Designing a nanobody against an HTH domain protein

The target is a helix-turn-helix (HTH) domain-containing protein from Alloalcanivorax xenomutans, and the sequence used may be just one domain of it. The site spans helices rich in aromatic and aliphatic side chains, a strand tyrosine and neighbouring loops.

Target sequence: MSWQTSDFYRILGLLRSARQPVPMRRLIEELGVTRNTITRDFEYLRDFFGAPIVYDRDRNGHYYDPEAFAAA

Starting nanobody: QVQLQESGGGLVQAGGSLRLSCAASGSDVDLSAITWYRQAPGKQREWVATMLLGLFLTYASSVEGRFTLSRDNAKNTVYLQMNSLKPEDTAVYYCNLRERGRQYWGQGTQVTVSS

Here is the predicted structure of the unmutated complex.
Amino acid sequence: MSWQTSDFYRILGLLRSARQPVPMRRLIEELGVTRNTITRDFEYLRDFFGAPIVYDRDRNGHYYDPEAFAAA
Amino acid sequence: QVQLQESGGGLVQAGGSLRLSCAASGSDVDLSAITWYRQAPGKQREWVATMLLGLFLTYASSVEGRFTLSRDNAKNTVYLQMNSLKPEDTAVYYCNLRERGRQYWGQGTQVTVSS
Repeated sequence: MSWQTSDFYRILGLLRSARQPVPMRRLIEELGVTRNTITRDFEYLRDFFGAPIVYDRDRNGHYYDPEAFAAA
Repeated sequence: QVQLQESGGGLVQAGGSLRLSCAASGSDVDLSAITWYRQAPGKQREWVATMLLGLFLTYASSVEGRFTLSRDNAKNTVYLQMNSLKPEDTAVYYCNLRERGRQYWGQGTQVTVSS
């Protein structure tokens, strides 16, 4: 595995606790990892588990939207 | 060869409670996304609740405060505790598991809430 479950919990926790979409810069700072690492983690969370991590173009950030499970 | 089996449905009076079970084999519920859906006759399937990676619990607004997800790791089973049931909750309830880009479905369990 090229990822660890604890990193997924940290990513999801940050996105769920935020009241606004979280920009990539803040994810890098809070997690202490590269943009490429976060991008791969998003891809795994979305592709493996259907996790509803959504990009907000207007705010240039990501958020967790559990209602998107209904659309999937 | 993931397999899911729902159980715990039945007939109950409004205001009553039921606990649904989704027993999984071939996958670990703590490493998956487990979702309950329901479908009433003549209606589209409706999302009810999701347990993501055993820790992130979310609920549809129509059931929040009345339904609670939990799990028993020894039995590899996710539960949906349904309290304060209403006739509107009448439906076939389906368990769904997402893992490795695939979805798996149980056969469903009928819940009927009489007024």

All structures and binding outcomes here are computational estimates, and none has been measured. Each mutant is built on the baseline, the best design so far, and compared with it. Mutations are always in the nanobody, whose binding loops are CDR1, CDR2 and CDR3.

Mutant 1. The starting design has no reliably modelled pose, so its contacts are unknown. What does F56Y/R98K, in CDR2 and CDR3, do?

Prediction: Computed binding goes down, and the starting design stays. The pose remains uncertain, so no contacts explain the decline.

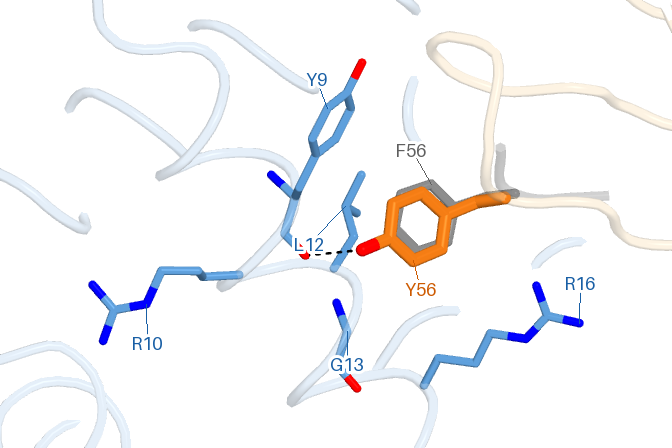
F56Y with target Y9, L12, G13 and R16, the old side chain in gray, the new in orange and the target in blue. The close-ups each come from a single predicted structure, whose polar contacts are dashed; a bond that most other predictions lack is treated as absent in the text.

Mutant 2. Again with no known contacts to go on, how does T50Y/E99N, in CDR2 and CDR3, compare?

Prediction: It ranks higher and becomes the baseline. A pose emerges in which Y50 hydrogen-bonds to the backbone of target F49 and lies against target F69, while N99 grazes target F48 and F49. The new ring may anchor the nanobody, though removing a charge near those phenylalanines could also help.

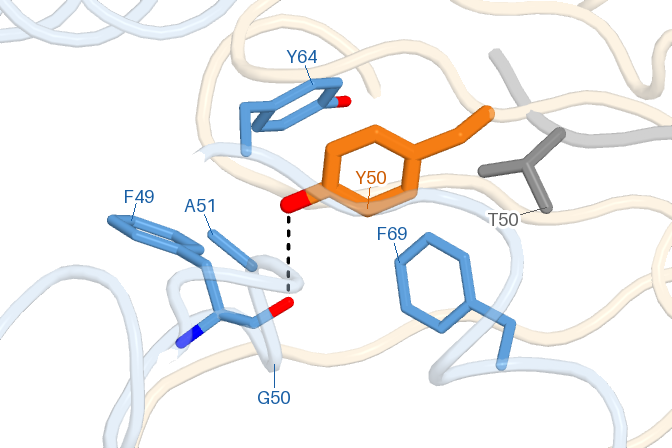
T50Y with target F49, G50, A51, Y64 and F69.

Mutant 3. T58 in CDR2 hydrogen-bonds to target Y64 and rests against it and P66. G101 in CDR3 skims target D47 and F48. What follows from T58N/G101F?

Prediction: Computed binding goes up sharply, and both mutations are kept. N58 retains the threonine's contacts and F101 finds no lasting partner, but the pose shifts. Binder T35 now meets target F69, framework W47 meets target E67, and framework Y37 hydrogen-bonds to the backbone of target A72. Binder Y50 bonds to the target backbone at P66 instead of F49, while binder L52 and F56 leave target F49 and Y64, respectively. The gain may come from this closer fit to the target's C-terminal loop, but neither mutation can be credited alone.

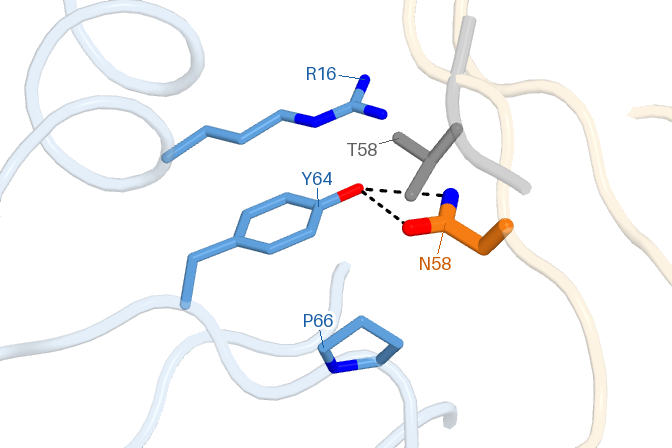
T58N with target R16, Y64 and P66.

Mutant 4. Y50 now sits against target P52 and F69 while bonding to the P66 backbone. Y59, also in CDR2, brushes target E67. How does Y50I/Y59I fare?

Prediction: It comes out far behind, with no dependable pose. Isoleucine has neither a ring nor a hydroxyl, so losing the well-connected Y50 is the likelier cause.

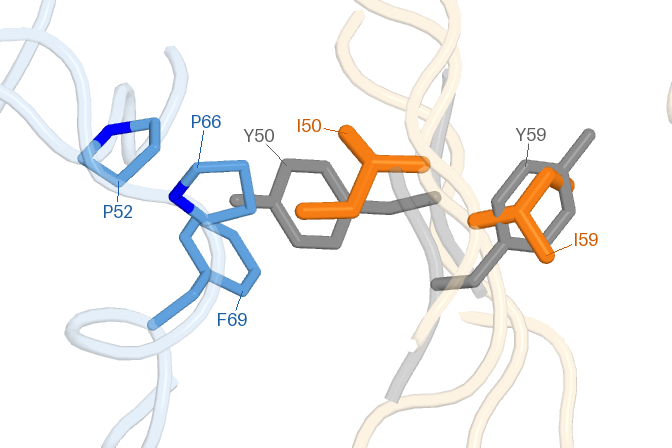
Y50I/Y59I with target P52, P66 and F69.

Mutant 5. Y50 and N58 both touch target P66, and N58 bonds to target Y64. What happens when Y50T/N58T restores the starting residues?

Prediction: Computed binding drops steeply, and the pose becomes uncertain. T58 makes the same contacts as N58 in an earlier baseline, so suspicion falls mainly on position 50, where threonine is probably too short.

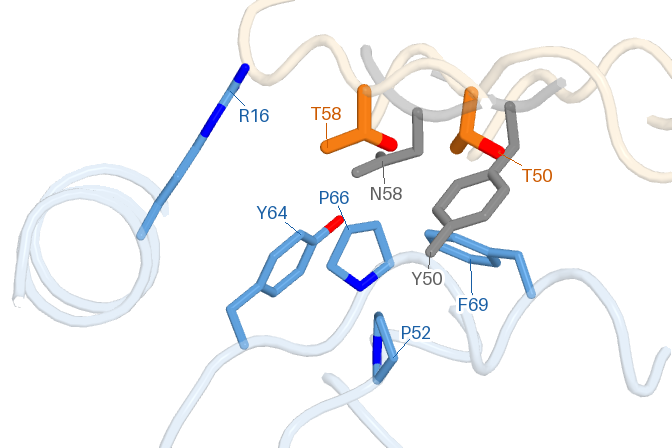
Y50T/N58T with target R16, P52, Y64, P66 and F69.

Mutant 6. Y50 bonds to the backbone of target P66, and L55 in CDR2 leans on target Y9. Where does Y50F/L55M rank?

Prediction: It ranks far lower. F50 still meets target P52 and F69 but lacks the hydroxyl for the hydrogen bond, and M55 stays on target Y9. Binder W47 loses target P66 and E67, although binder R100 gains target Y44. The hydroxyl may help hold the target loop in place, but the methionine could share the blame.

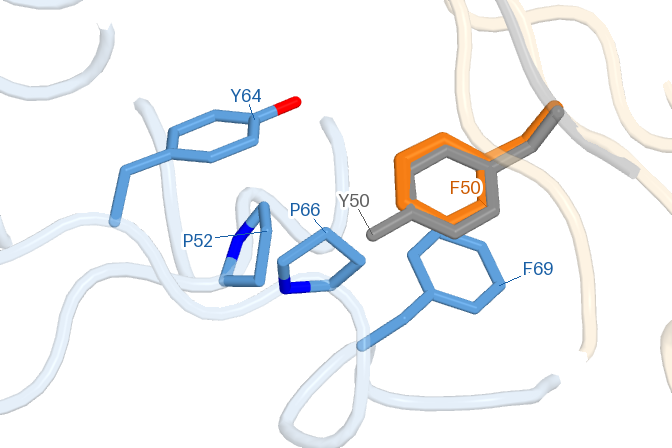
Y50F with target P52, Y64, P66 and F69.

Mutant 7. A33 in CDR1 touches target F49, and L52 in CDR2 touches target A51. What is the effect of A33W/L52M?

Prediction: The mutant falls well behind and cannot be placed reliably on the target. Tryptophan may be too bulky for a space that alanine fits, though its effect is not isolated.

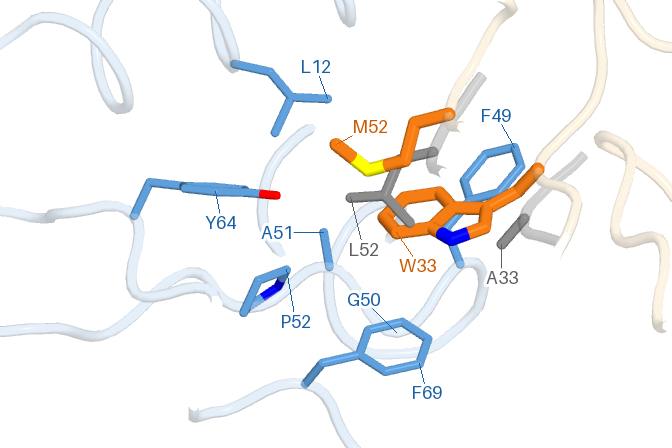
A33W/L52M with target F49, G50, A51, P52 and F69.

Mutant 8. L55 contacts target Y9, while F56 spreads across the target helix at Y9, L12, G13 and R16. How does L55E/F56H compare?

Prediction: Computed binding goes far down. E55 has no stable contact and H56 keeps only target L12. Binder L52 and R98 gain packing against target L12 and A72, respectively, but the more polar pair appears to cover the helix poorly.

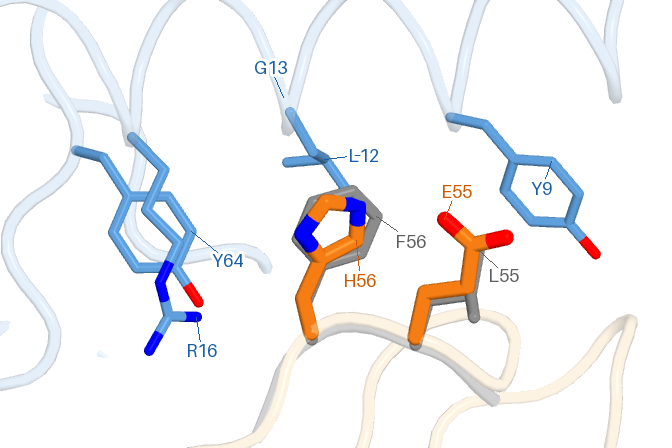
L55E/F56H with target Y9, L12, G13 and R16.

Mutant 9. S32 in CDR1 just reaches target F49, and L52 rests on target A51. What does S32L/L52I do?

Prediction: It ranks much lower. L32 settles against target F49, and I52 against target F49, A51 and F69. However, binder Y50 loses target P52, and binder R98 loses its hydrogen bond to the backbone of target A70. The added hydrophobic packing may displace more useful interactions.

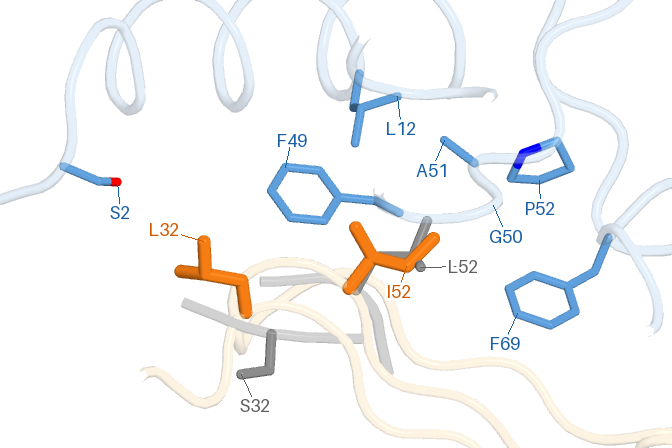
S32L/L52I with target F49, A51, P52 and F69.

Mutant 10. L31 in CDR1 lightly contacts target T5 and F49, and L55 lies on target Y9. How does L31I/L55F fare?

Prediction: This pair comes out behind. I31 makes no persistent contact, and F55 meets target Y9 as leucine does. These small differences do not clearly explain the loss.

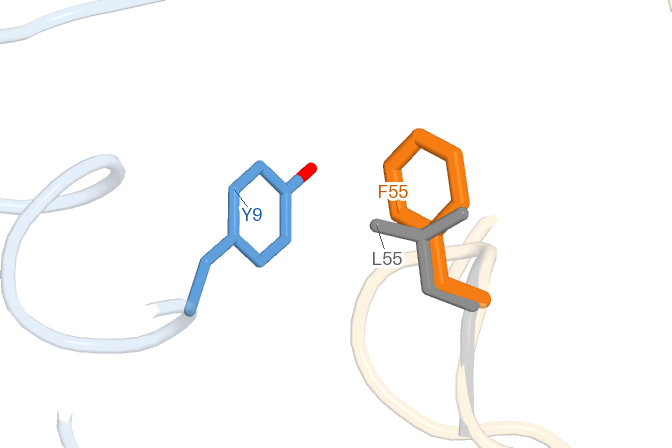
L55F with target Y9.

Mutant 11. L53 in CDR2 nestles among target F8, Y9 and F49, with its backbone hydrogen-bonded to Y9. Binder Y59 grazes target E67. What follows from L53I/Y59F?

Prediction: Computed binding falls heavily, and no trustworthy pose remains. Altered branching at 53 or the missing hydroxyl at 59 could matter, but there are no contacts to decide between them.

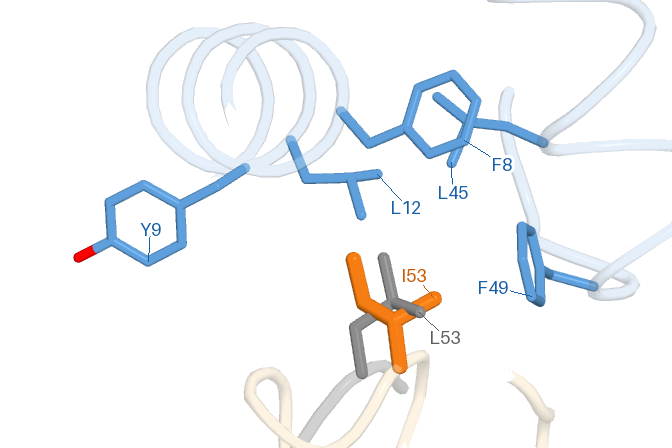
L53I with target F8, Y9, L12, L45 and F49.

Mutant 12. L52 meets target A51, and F56 covers target Y9, L12, G13 and R16. Where does L52F/F56Y land?

Prediction: It lands far behind, without a settled pose. Both side chains grow, which may crowd CDR2 against the target. F56Y also appears in mutant 1, but neither case tests it alone.

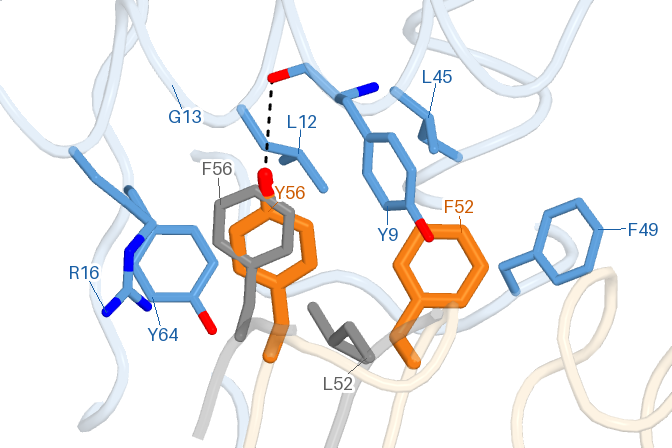
L52F/F56Y with target Y9, L12, G13, R16 and F49.

Mutant 13. L53 contacts target F8, Y9 and F49, whereas N99 only skims target F48 and F49. What is expected of L53F/N99L?

Prediction: The mutant ranks far lower. F53 keeps the leucine's packing partners and adds target L12 and L45, but the backbone bond to target Y9 disappears. L99 has no lasting contact. Elsewhere, the backbone of binder S61 bonds to target E67, and binder F101 reaches target F48. The larger ring may push CDR2 out of its preferred position, so a wider set of contacts need not mean a better fit.

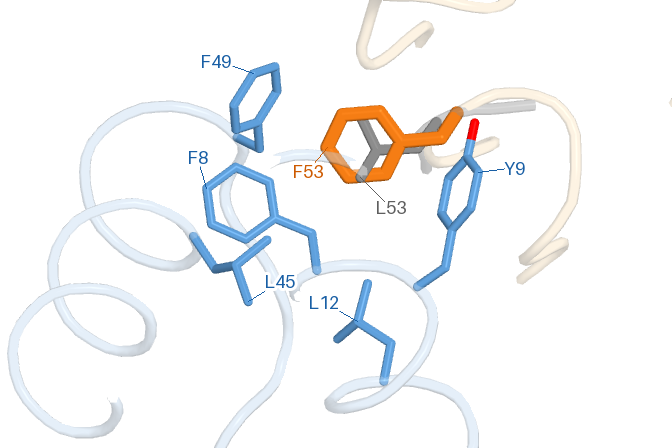
L53F with target F8, Y9, L12, L45 and F49.

Mutant 14. L55 lies on target Y9, and Q103 in CDR3 brushes target A72. How does L55R/Q103N compare?

Prediction: It comes out ahead and replaces mutant 3 as the baseline. R55 still lies on Y9 and N103 still brushes A72, so the contacts do not explain the gain. Arginine might form a cation–π interaction with the tyrosine while tolerating solvent, but either mutation could be responsible.

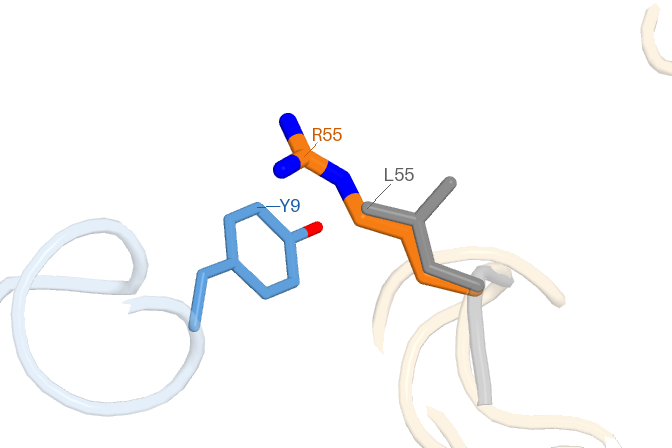
L55R with target Y9.

Mutant 15. L57 in CDR2 has only glancing contact with target R16, as does R100 in CDR3 with target Y44, F48 and F49. What does L57W/R100W do?

Prediction: Computed binding goes down sharply, and the pose is no longer dependable. These marginal positions may lack room for tryptophan, even with target aromatics nearby.

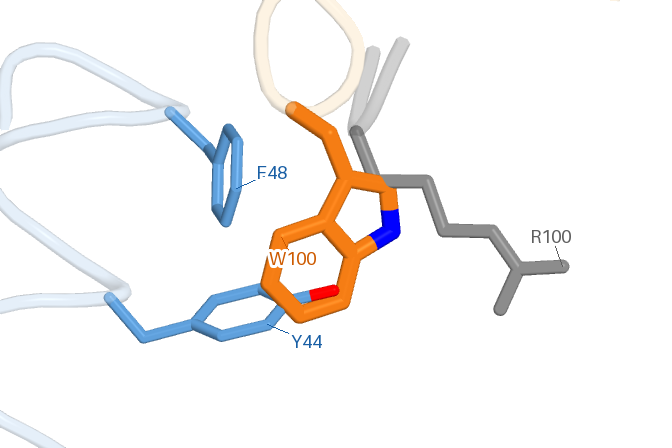
R100W overlaid on the baseline pose, with target Y44 and F48.

Mutant 16. T35 in CDR1 rests against target F69, and R55 against target Y9. How does T35I/R55T fare?

Prediction: It falls far behind. Both new residues keep those partners, and binder R98 adds contact with target F69, so the cause is not evident. Threonine may cover Y9 less well, or isoleucine may crowd F69.

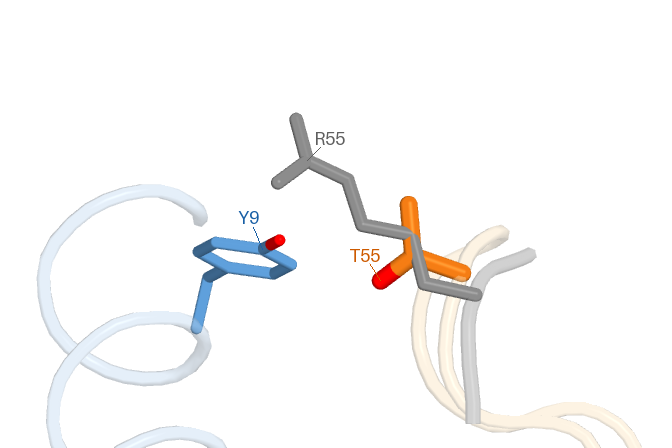
R55T with target Y9.

Mutant 17. L53 sits among target F8, Y9 and F49. Binder R98 bonds to the backbone of target A70 and lies against A72. Where does L53I/R98V rank?

Prediction: It ranks much lower, with no reliable pose. A valine side chain cannot donate arginine's hydrogen bond, which may loosen the hold on the target's tail, though L53I could contribute.

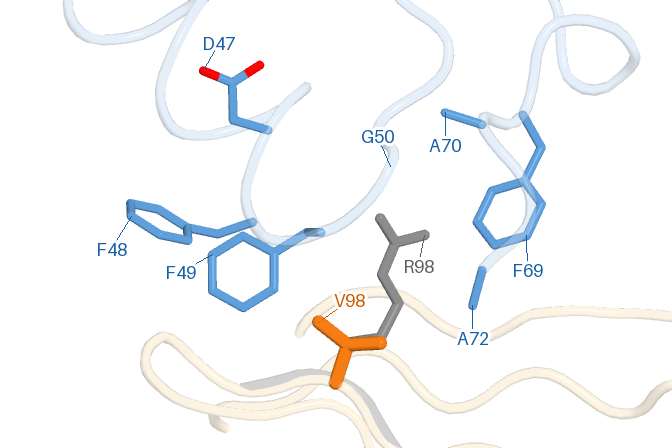
R98V overlaid on the baseline pose, with target F49, F69, A70 and A72.

Mutant 18. L53 engages target F8, Y9 and F49, and Y59 just reaches target E67. What is the effect of L53I/Y59I?

Prediction: Computed binding goes down, and the baseline stands. I53 preserves the packing and the backbone bond to target Y9, while I59 has no stable partner, leaving the decline largely unexplained. Because this pose survives, the lost poses of mutants 4, 11 and 17 probably owe something to their other mutations: Y50I, Y59F and R98V.

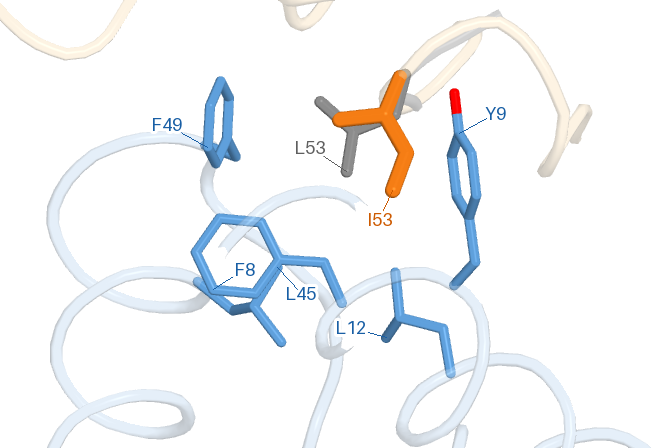
L53I with target F8, Y9, L12, L45 and F49.

The best design overall is mutant 14, which carries T50Y/L55R/T58N/E99N/G101F/Q103N. It ranks far above the start, and its predicted interface is moderately confident.

Final sequence: QVQLQESGGGLVQAGGSLRLSCAASGSDVDLSAITWYRQAPGKQREWVAYMLLGRFLNYASSVEGRFTLSRDNAKNTVYLQMNSLKPEDTAVYYCNLRNRFRNYWGQGTQVTVSS

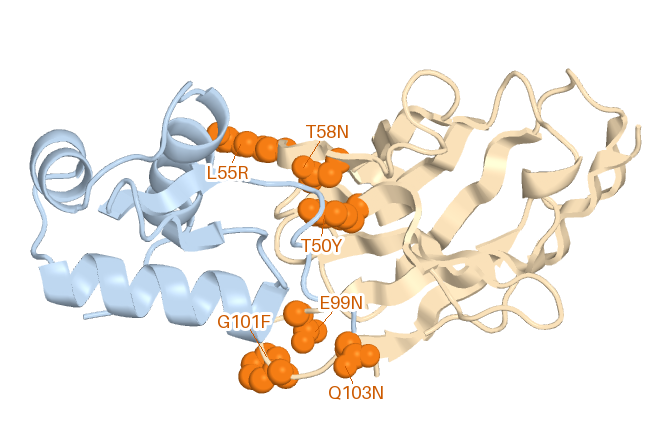
The final complex, with the target in pale blue, the nanobody in pale orange and side chains that differ from the start as orange spheres.

The predictions favor a binder whose CDR2 bridges the target's helices and its C-terminal loop. On the helical side, they favor leucine at 53 among target F8, Y9 and F49, phenylalanine at 56 across Y9, L12, G13 and R16, and arginine at 55 beside Y9. On the loop side, they favor tyrosine at 50, with a ring for target P52 and F69 and a hydroxyl for the P66 backbone, plus a small hydrogen-bonding residue at 58 for target Y64. Support comes from binder R98 and Y37, which bond to the backbone of the target's tail, and from binder W47 against target P66, E67 and F69.

The predictions disfavor extra bulk at binder positions 32, 33, 35, 52 and 53, tryptophans at 57 and 100, the polar pair E55/H56, and replacements that remove hydrogen bonds at 50 or 98. Since the mutations come in pairs, each preference is an inference, but preserving the fit and the backbone hydrogen bonds generally ranks above simply adding hydrophobic contact.